# Designing a minibinder against an archaeal DNA-binding protein

The target is a DNA-binding protein from Archaea, or possibly one domain of it. The site is a helical surface where nonpolar side chains lie among arginines and glutamates.

Target sequence: MSLDPLDELLYRYRLATQHLSRSERLYSLGDWAGAVQFAQLAIENFAKALIALYEIPTWSHDPSSQLLRLMERFPEELRSMVSEIAEAAREVASEHGRSTYGEPSMRLTPAEIYTKQDAQRILNLARRIHRIIRMVFEQLNVHI

Starting minibinder, 66 residues: PSDAEFLKGLNPNVILNNLEAYDAYERYMRTKTPEDLQAFRKLYEKVYAEAKEAAGPGGDPSLVVQ

Predicted structure:
Amino acid sequence: MSLDPLDELLYRYRLATQHLSRSERLYSLGDWAGAVQFAQLAIENFAKALIALYEIPTWSHDPSSQLLRLMERFPEELRSMVSEIAEAAREVASEHGRSTYGEPSMRLTPAEIYTKQDAQRILNLARRIHRIIRMVFEQLNVHI
Amino acid sequence: PSDAEFLKGLNPNVILNNLEAYDAYERYMRTKTPEDLQAFRKLYEKVYAEAKEAAGPGGDPSLVVQ
């Protein structure tokens, strides 16, 4: 495996866009829980693509604290956009468990708890985070 | 303002909150042609003015979703 930070960044970005594409397809099929699952994974890995510029990304499903610690490494004009990515990653981190297991204490599966509105909100957030990271990478001259 | 001053003063959320503006921005960043810059600038300035009006005096146009 390459130790090049750019290779890790590109891997994470490709992984995130593939998850986003799968979320789009599942949403179009009415699989709300699946759409949330893969939208969360997209956001998580978009955040990890930014982390990869400076550190090996955490294996956690919530990389937000790692990204926030790196904020000072980013040009000041980009920090609000990076912060929005970090905040989105934190916001949706709990959806990983919910989209996988539902609410086990209530014996509810993911299909029984997610609605179209839930899936639409999280998928729209993932679409926005994708647009944000593209602007960030363009400003950093990262060719994706 | 000059094109350089315009580009330096861009509000990212005005672009991100309007998909047509975002698409024009991305096209300009890909092509870097004067034609695409002018198309993006015209659209951005229109969208910015609309967001500013919707936000009201002292409001933040970056909070207005279109």
């Amino acid at each position: 495996m390459s130790l090049d930070p750019l290779d890790e960044l590109l891997y994470r970005y490709r992984l995130a866009t593939q998850h986003l594409s799968r979320s789009e397809r599942l949403y179009s099929l009415g699989d709300w829980a699946g759409a949330v699952q893969f939208a969360q994974l997209a956001i998580e890995n978009f955040a990890k693509a930014l982390i990869a510029l400076y550190e090996i990304p955490t294996w956690s499903h919530d990389p937000s604290s790692q990204l926030l610690r790196l904020m000072e490494r980013f040009p000041e004009e980009l920090r609000s956009m990076v912060s929005e990515i970090a905040e989105a990653a934190r916001e949706v981190a709990s959806e990983h468990g919910r989209s996988t297991y539902g609410e086990p204490s209530m014996r509810l599966t993911p299909a029984e708890i997610y609605t179209k509105q839930d899936a639409q909100r999280i998928l729209n957030l993932a679409r926005r985070i994708h647009r944000i990271i593209r602007m960030v990478f363009e400003q950093l001259n990262v060719h994706i | 303002p000059s094109d350089a001053e315009f580009l330096k003063g861009l509000n990212p959320n005005v672009i991100l909150n309007n998909l047509e503006a975002y698409d024009a921005y991305e096209r300009y960043m890909r092509t870097k042609t004067p034609e695409d810059l002018q198309a993006f600038r015209k659209l951005y300035e229109k969208v910015y003015a609309e967001a500013k009006e919707a936000a009201g005096p002292g409001g933040d146009p970056s909070l207005v979703v279109q």

All structures and outcomes here come from computational predictions of the interface, and none is measured. Each round makes replacements in the best design so far, called the reference. Residues numbered 77 and above belong to the target, and lower numbers to the binder.

At the start, helix 2 of the binder sets P12 against the target's M81, I15 against M135, and L16 against R131, I132 and M135. Both N13 and N17 hydrogen-bond to R128. On helix 3, L19 rests on R131, Y22 on R131 and M135, and M29 on E138. Y25 touches M135 and hydrogen-bonds to Q139, while E26 forms a salt bridge with R134.

## Helices 2 and 3 along the target's arginines

Round 1 makes N17->T. Next to the reference, this variant is predicted to bind far worse. The binder's N17 hydrogen-bonds to the target's R128, and with threonine there, no reliable binding arrangement emerges. Threonine is also polar, but it is shorter and branches near the backbone, so it may miss the arginine or disturb the helix.

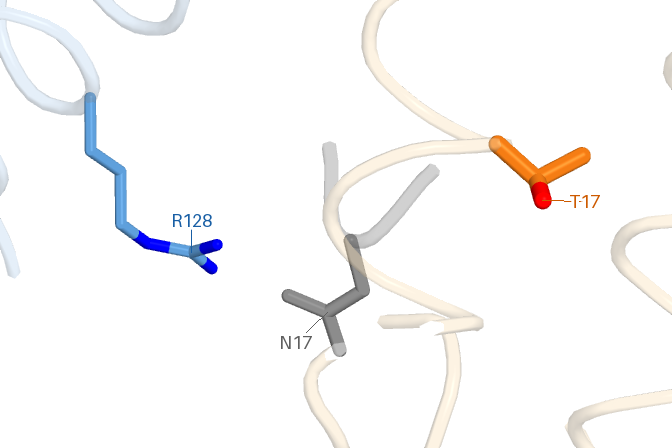
N17->T near the target's R128, laid onto the reference pose, with the old side chain gray, the new one orange and target residues blue. The close-ups each come from a single predicted structure, whose polar contacts are dashed; the description keeps to bonds found in a majority of the models.

Round 2 puts L16->E + E26->H on the binder, and computed affinity falls sharply. The variant cannot be placed with confidence. Glutamate brings a charge to where leucine meets the target's I132 and M135, and a mostly neutral histidine gives up the salt bridge to R134. Either could be costly.

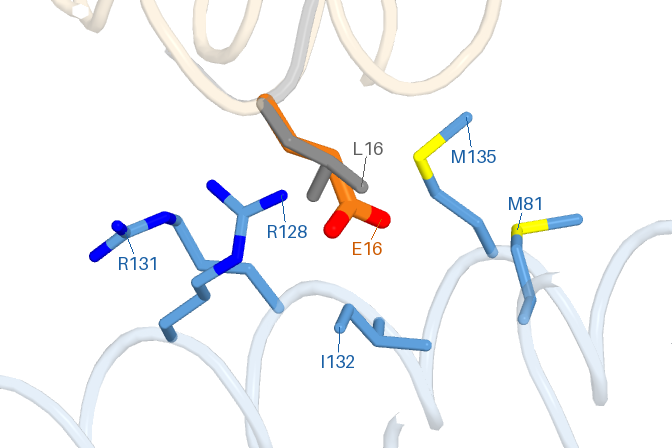
L16->E overlaid on the reference pose, with the target's M81, R128, R131, I132 and M135.

Round 3 tests Y22->W + E26->S. In the modelled complex, it binds about as favorably as the reference, which stays unchanged. Tryptophan keeps the contact with R131 but trades M135 for R134. Serine turns the R134 salt bridge into a hydrogen bond and removes a negative charge near the target's E138. Elsewhere, the binder's P12 reaches M135 and K32 pairs with E138, while Y25 loses its bond to Q139. Gains and losses seem to cancel, and the R134 salt bridge is evidently dispensable in this combination.

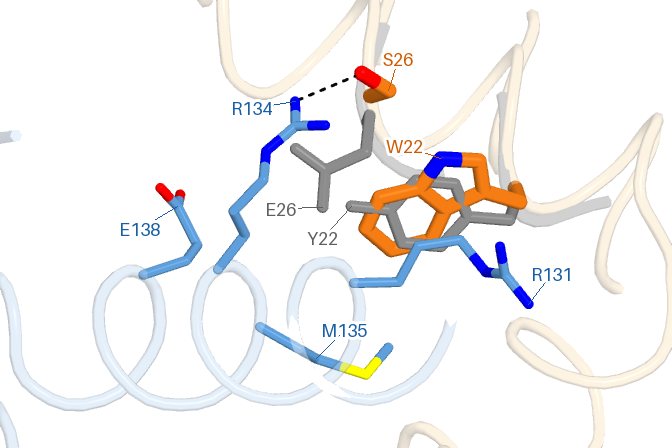
Y22->W + E26->S with the target's R131, R134, M135 and E138.

Round 4 combines Y22->E + Y25->H + E26->W + M29->Y, and predicted affinity is far down. These helix 3 positions cover the target's R131, R134, M135, E138 and Q139, and the variant has no dependable pose. Losing both tyrosines plausibly uncovers M135, but no single replacement can be blamed.

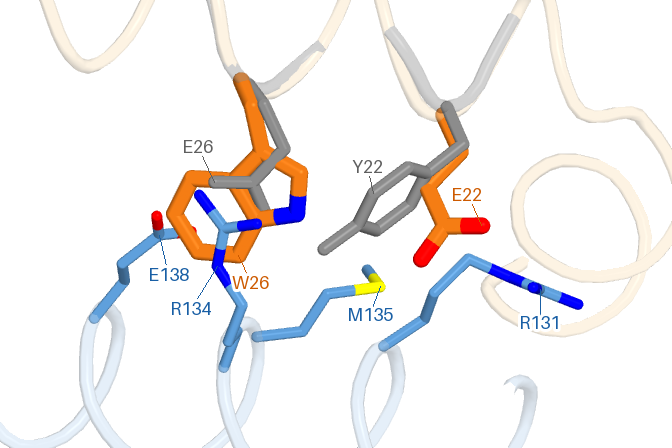
E26->W and Y22->E on the reference pose, beside the target's R131, R134, M135 and E138.

Round 5 makes M29->R, a predicted loss for binding. Methionine lies against the target's E138, so arginine might seem a natural charge partner, yet its complex is too uncertain to show any pairing. Perhaps methionine's neutral, flexible chain better suits a surface that also carries the positive R134.

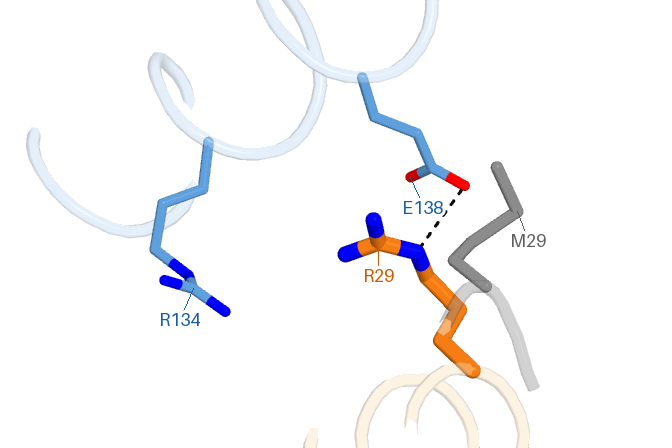
M29->R with the target's R134 and E138.

Round 6 brings P12->R + L16->E + L19->N + Y25->H. Compared with the reference, it is expected to bind much worse. Polar or charged groups replace side chains that cover the target's M81, R131, I132 and M135, and no trustworthy complex results. Burying such groups costs them their water, a likely penalty for the set as a whole.

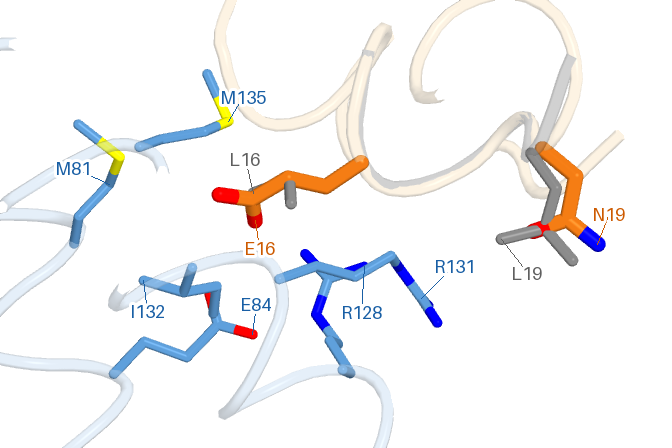
L16->E and L19->N superimposed on the reference pose, with the target's M81, E84, R128, R131, I132 and M135.

With L16->F + E26->N in round 7, modelled affinity drops steeply, and the binder's placement is uncertain. Phenylalanine keeps position 16 nonpolar, but its rigid ring may not fit leucine's space against the target's I132 and M135. Asparagine also removes the charge facing R134, so that reading is tentative.

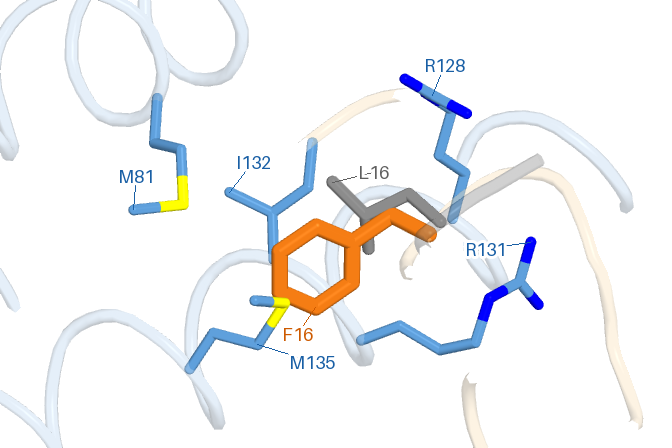
L16->F on the reference pose, among the target's M81, R128, R131, I132 and M135.

## The surface around the target's M81 and M135

Round 8 makes N13->Y. In the computed complex, this variant binds far more favorably and becomes the reference. The asparagine's hydrogen bond to the target's R128 is gone. Tyrosine instead lies against S80 and M81, hydrogen-bonding to the backbone of both and to the S80 side chain. The binder's L16 also gains M81, although Y22 leaves M135. Tyrosine probably suits this spot because it offers both a broad ring to cover methionine and a hydroxyl for nearby polar groups.

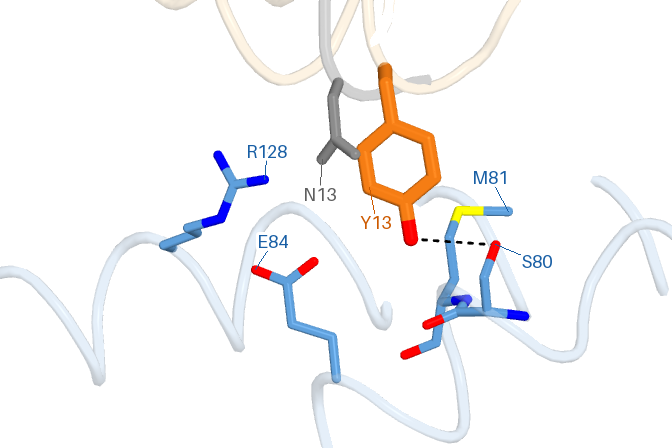
N13->Y with the target's S80, M81, E84 and R128.

Round 9 pairs I15->E + N17->Q, and predicted affinity is sharply down. No convincing pose is found. Glutamate puts a charge where isoleucine touches the target's M135, while glutamine lengthens the amide that bonds to R128. The mismatch could be one of polarity, reach or both.

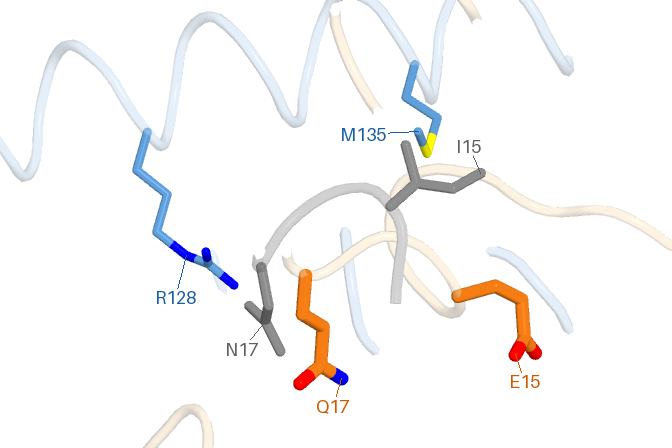
N17->Q and I15->E laid onto the reference pose, with the target's R128 and M135.

Round 10 tries Y13->Q + I15->N + Y25->M + E26->H, a heavy loss in predicted binding. The set removes the ring on the target's S80 and M81, alters both I15 and Y25 over M135, and drops the charge facing R134. With no reliable complex to inspect, these effects cannot be separated.

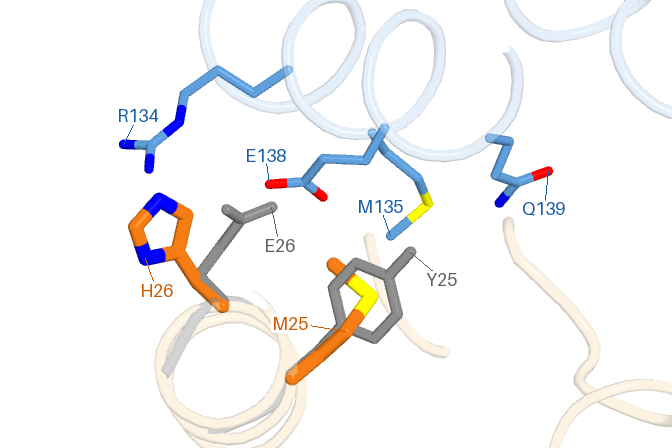
E26->H and Y25->M on the reference pose, near the target's R134, M135, E138 and Q139.

Round 11 makes P12->F + K32->R. Against the reference, it is predicted to bind better, and both replacements are carried forward. Proline touches only the target's M81, whereas phenylalanine spreads across E77, L78, M81, M135 and Q139. Loop position 32 has no lasting target contact with either side chain. The binder's Y22 regains M135 and E26 settles against R134, while Y13 gives up its bonds to the S80 side chain and M81 backbone. Wider nonpolar coverage by the ring is a plausible explanation, although neither replacement is tested alone.

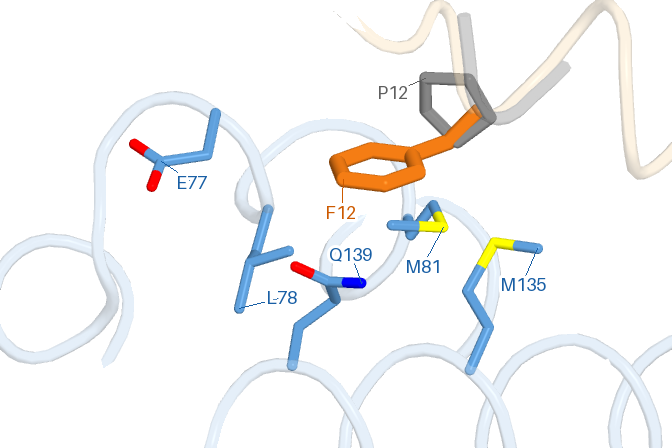
P12->F with the target's E77, L78, M81, M135 and Q139.

Round 12 introduces Y13->N + N17->W + Y25->H + M29->K, and computed affinity decreases greatly. The variant's position on the target is unresolved. It gives up Y13, which in this reference also hydrogen-bonds to the target's E84, and changes the partners of R128, Q139 and E138. Undoing round 8 probably contributes, but the other replacements may too.

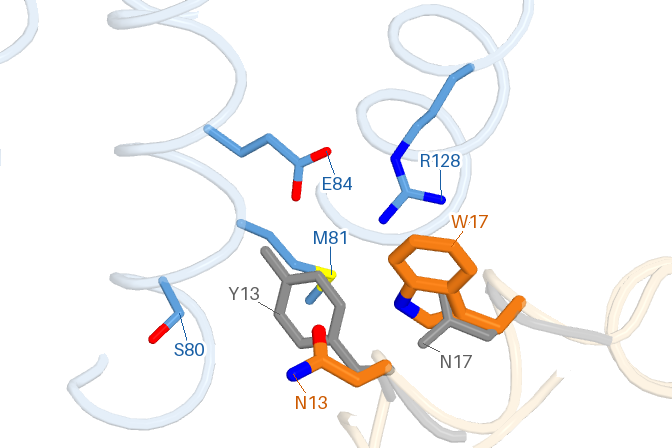
Y13->N and N17->W overlaid on the reference pose, with the target's S80, M81, E84 and R128.

## The rim of the interface and the scaffold behind it

Round 13 tests P34->E + E53->A. As modelled, it binds about as favorably as the reference and is not kept. Both positions lie on the binder's helix 4, with no persistent target contact before or after, which fits the lack of effect.

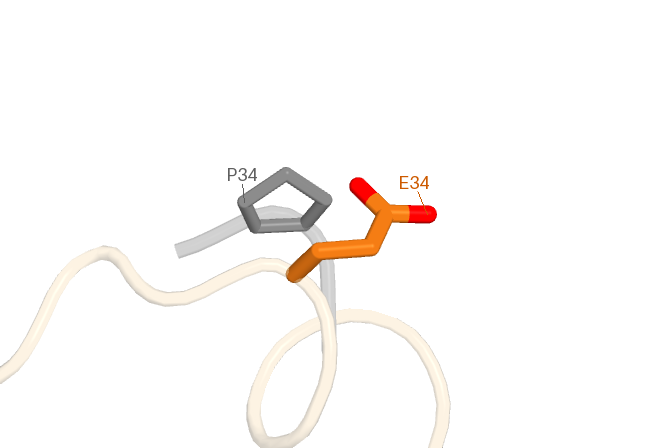
P34->E, with no target residue close enough to draw.

Round 14 combines P1->Q + A4->E + A21->L + E53->A. Predicted affinity is up, and this becomes the reference. The positions lie at the binder's N-terminus and on helices 1, 3 and 4. None engages the target steadily in either design, so their contacts do not explain the gain. An indirect effect on the fold is possible.

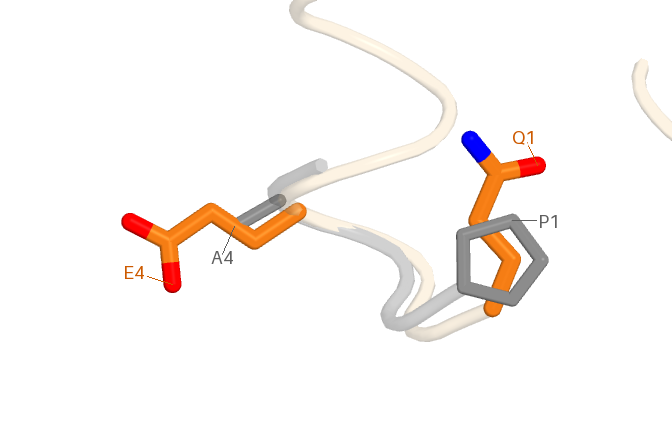
P1->Q and A4->E, with no target residue close enough to draw.

Round 15 makes F12->L + L16->Y + N17->H + Y25->F, a large predicted setback. The variant lacks a credible pose. It shrinks the side chain beside the target's L78, enlarges the one against I132, and removes the hydroxyl available to Q139. N17 only grazes R128 in this reference. Round 7 also puts a ring at position 16 and fares poorly, hinting at limited room, though both rounds carry other replacements.

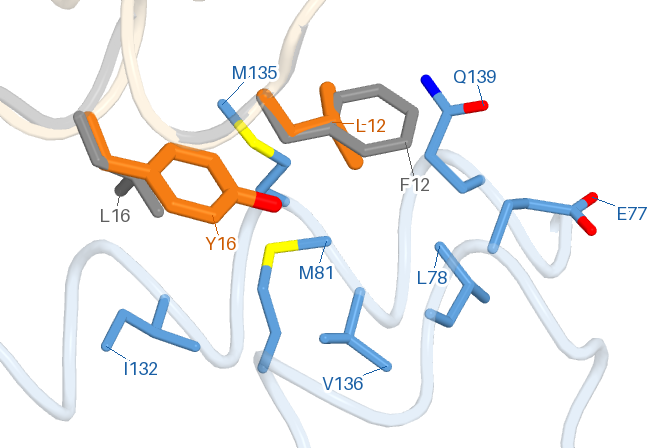
L16->Y and F12->L on the reference pose, with the target's E77, L78, M81, I132, M135, V136 and Q139.

Round 16 swaps R30->K + K52->R. Next to the reference, it is expected to bind about equally well, and it is not adopted. Both replacements preserve a positive charge, on helices 3 and 4, and neither position holds a contact with the target.

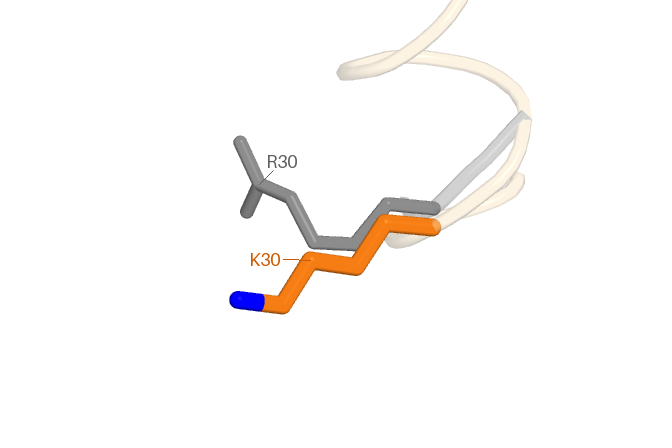
R30->K, with no target residue close enough to draw.

Round 17 puts Y13->M + I15->V + N17->D + L19->I on the binder, and modelled affinity falls far below the reference. Methionine still touches the target's S80 and M81, but loses tyrosine's hydrogen bonds to the S80 backbone and E84. Valine stays on M135, isoleucine stays on R131, and aspartate even gains a salt bridge with R128. The lost bonds or a looser fit may outweigh that gain. Keeping the same neighbors does not guarantee an equally good interface.

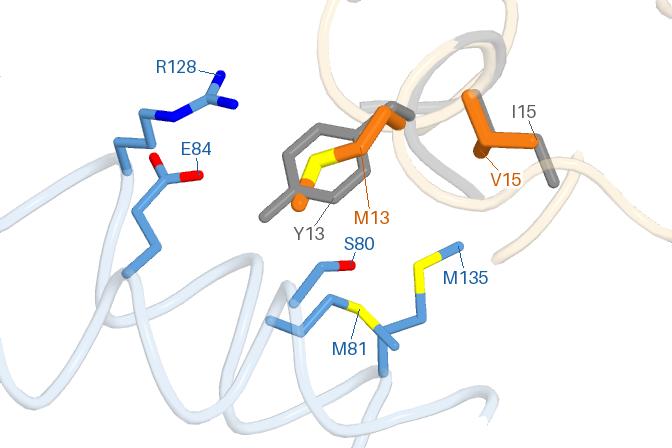
Y13->M and I15->V with the target's S80, M81, E84, R128 and M135.

Round 18 makes K52->R alone. In the computed complex, it binds about as favorably as the reference, which is retained. This helix 4 position stays clear of the target. Taken with round 16, the result suggests that R30->K is also nearly neutral.

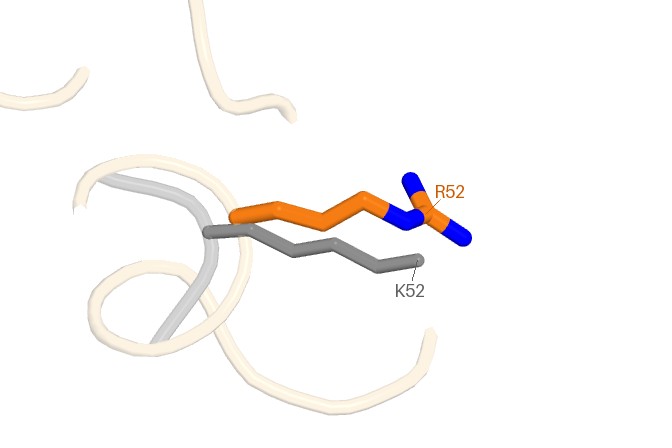
K52->R, with no target residue close enough to draw.

Round 19 makes L19->A, and predicted affinity is far down. Leucine at the start of helix 3 rests on the target's R131, whereas alanine makes no sustained contact. Arginine has a hydrocarbon stretch below its charged tip, and covering it is probably what leucine contributes.

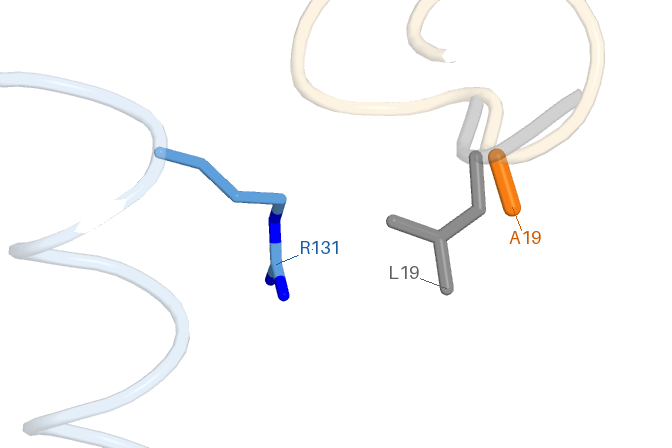
L19->A with the target's R131.

## The whole interface

The best design comes from round 14 and carries P1->Q + A4->E + P12->F + N13->Y + A21->L + K32->R + E53->A. It is predicted to bind far better than the starting design, with a confidently modelled interface.

Final sequence: QSDEEFLKGLNFYVILNNLELYDAYERYMRTRTPEDLQAFRKLYEKVYAEAKAAAGPGGDPSLVVQ

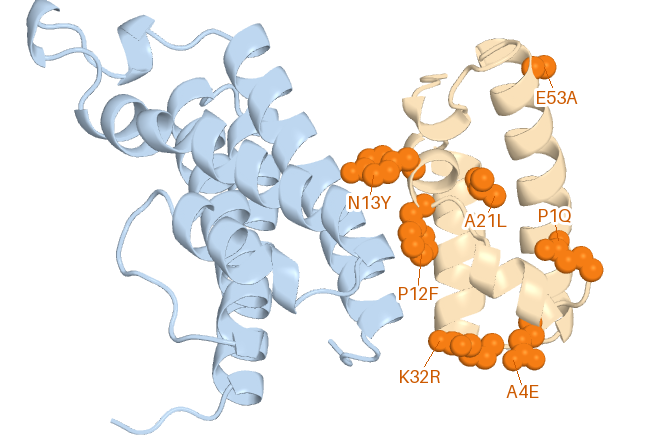
The final complex, with the target pale blue, the binder pale orange and side chains that differ from the start as orange spheres.

The predictions favor a nonpolar cover over the target's L78, M81, I132 and M135 and the stem of R131, edged with hydrogen bonds. The clearest evidence, from single replacements, supports binder tyrosine at 13, against S80, M81 and E84, and leucine at 19, against R131. Asparagine at 17 is preferred to threonine, though its contact with R128 ends up faint, and methionine at 29 is preferred to arginine beside E138.

Combined replacements give weaker support for phenylalanine at 12, aliphatic side chains at 15 and 16, an aromatic ring at 22, and tyrosine at 25 to reach Q139. Glutamate at 26 pairs with R134, though serine is tolerated alongside W22.

The predictions argue against charged or small polar groups in the nonpolar center, against trimming L19 and, more tentatively, against rings at 16. They also discourage adding a charge simply because the target has an opposite one nearby.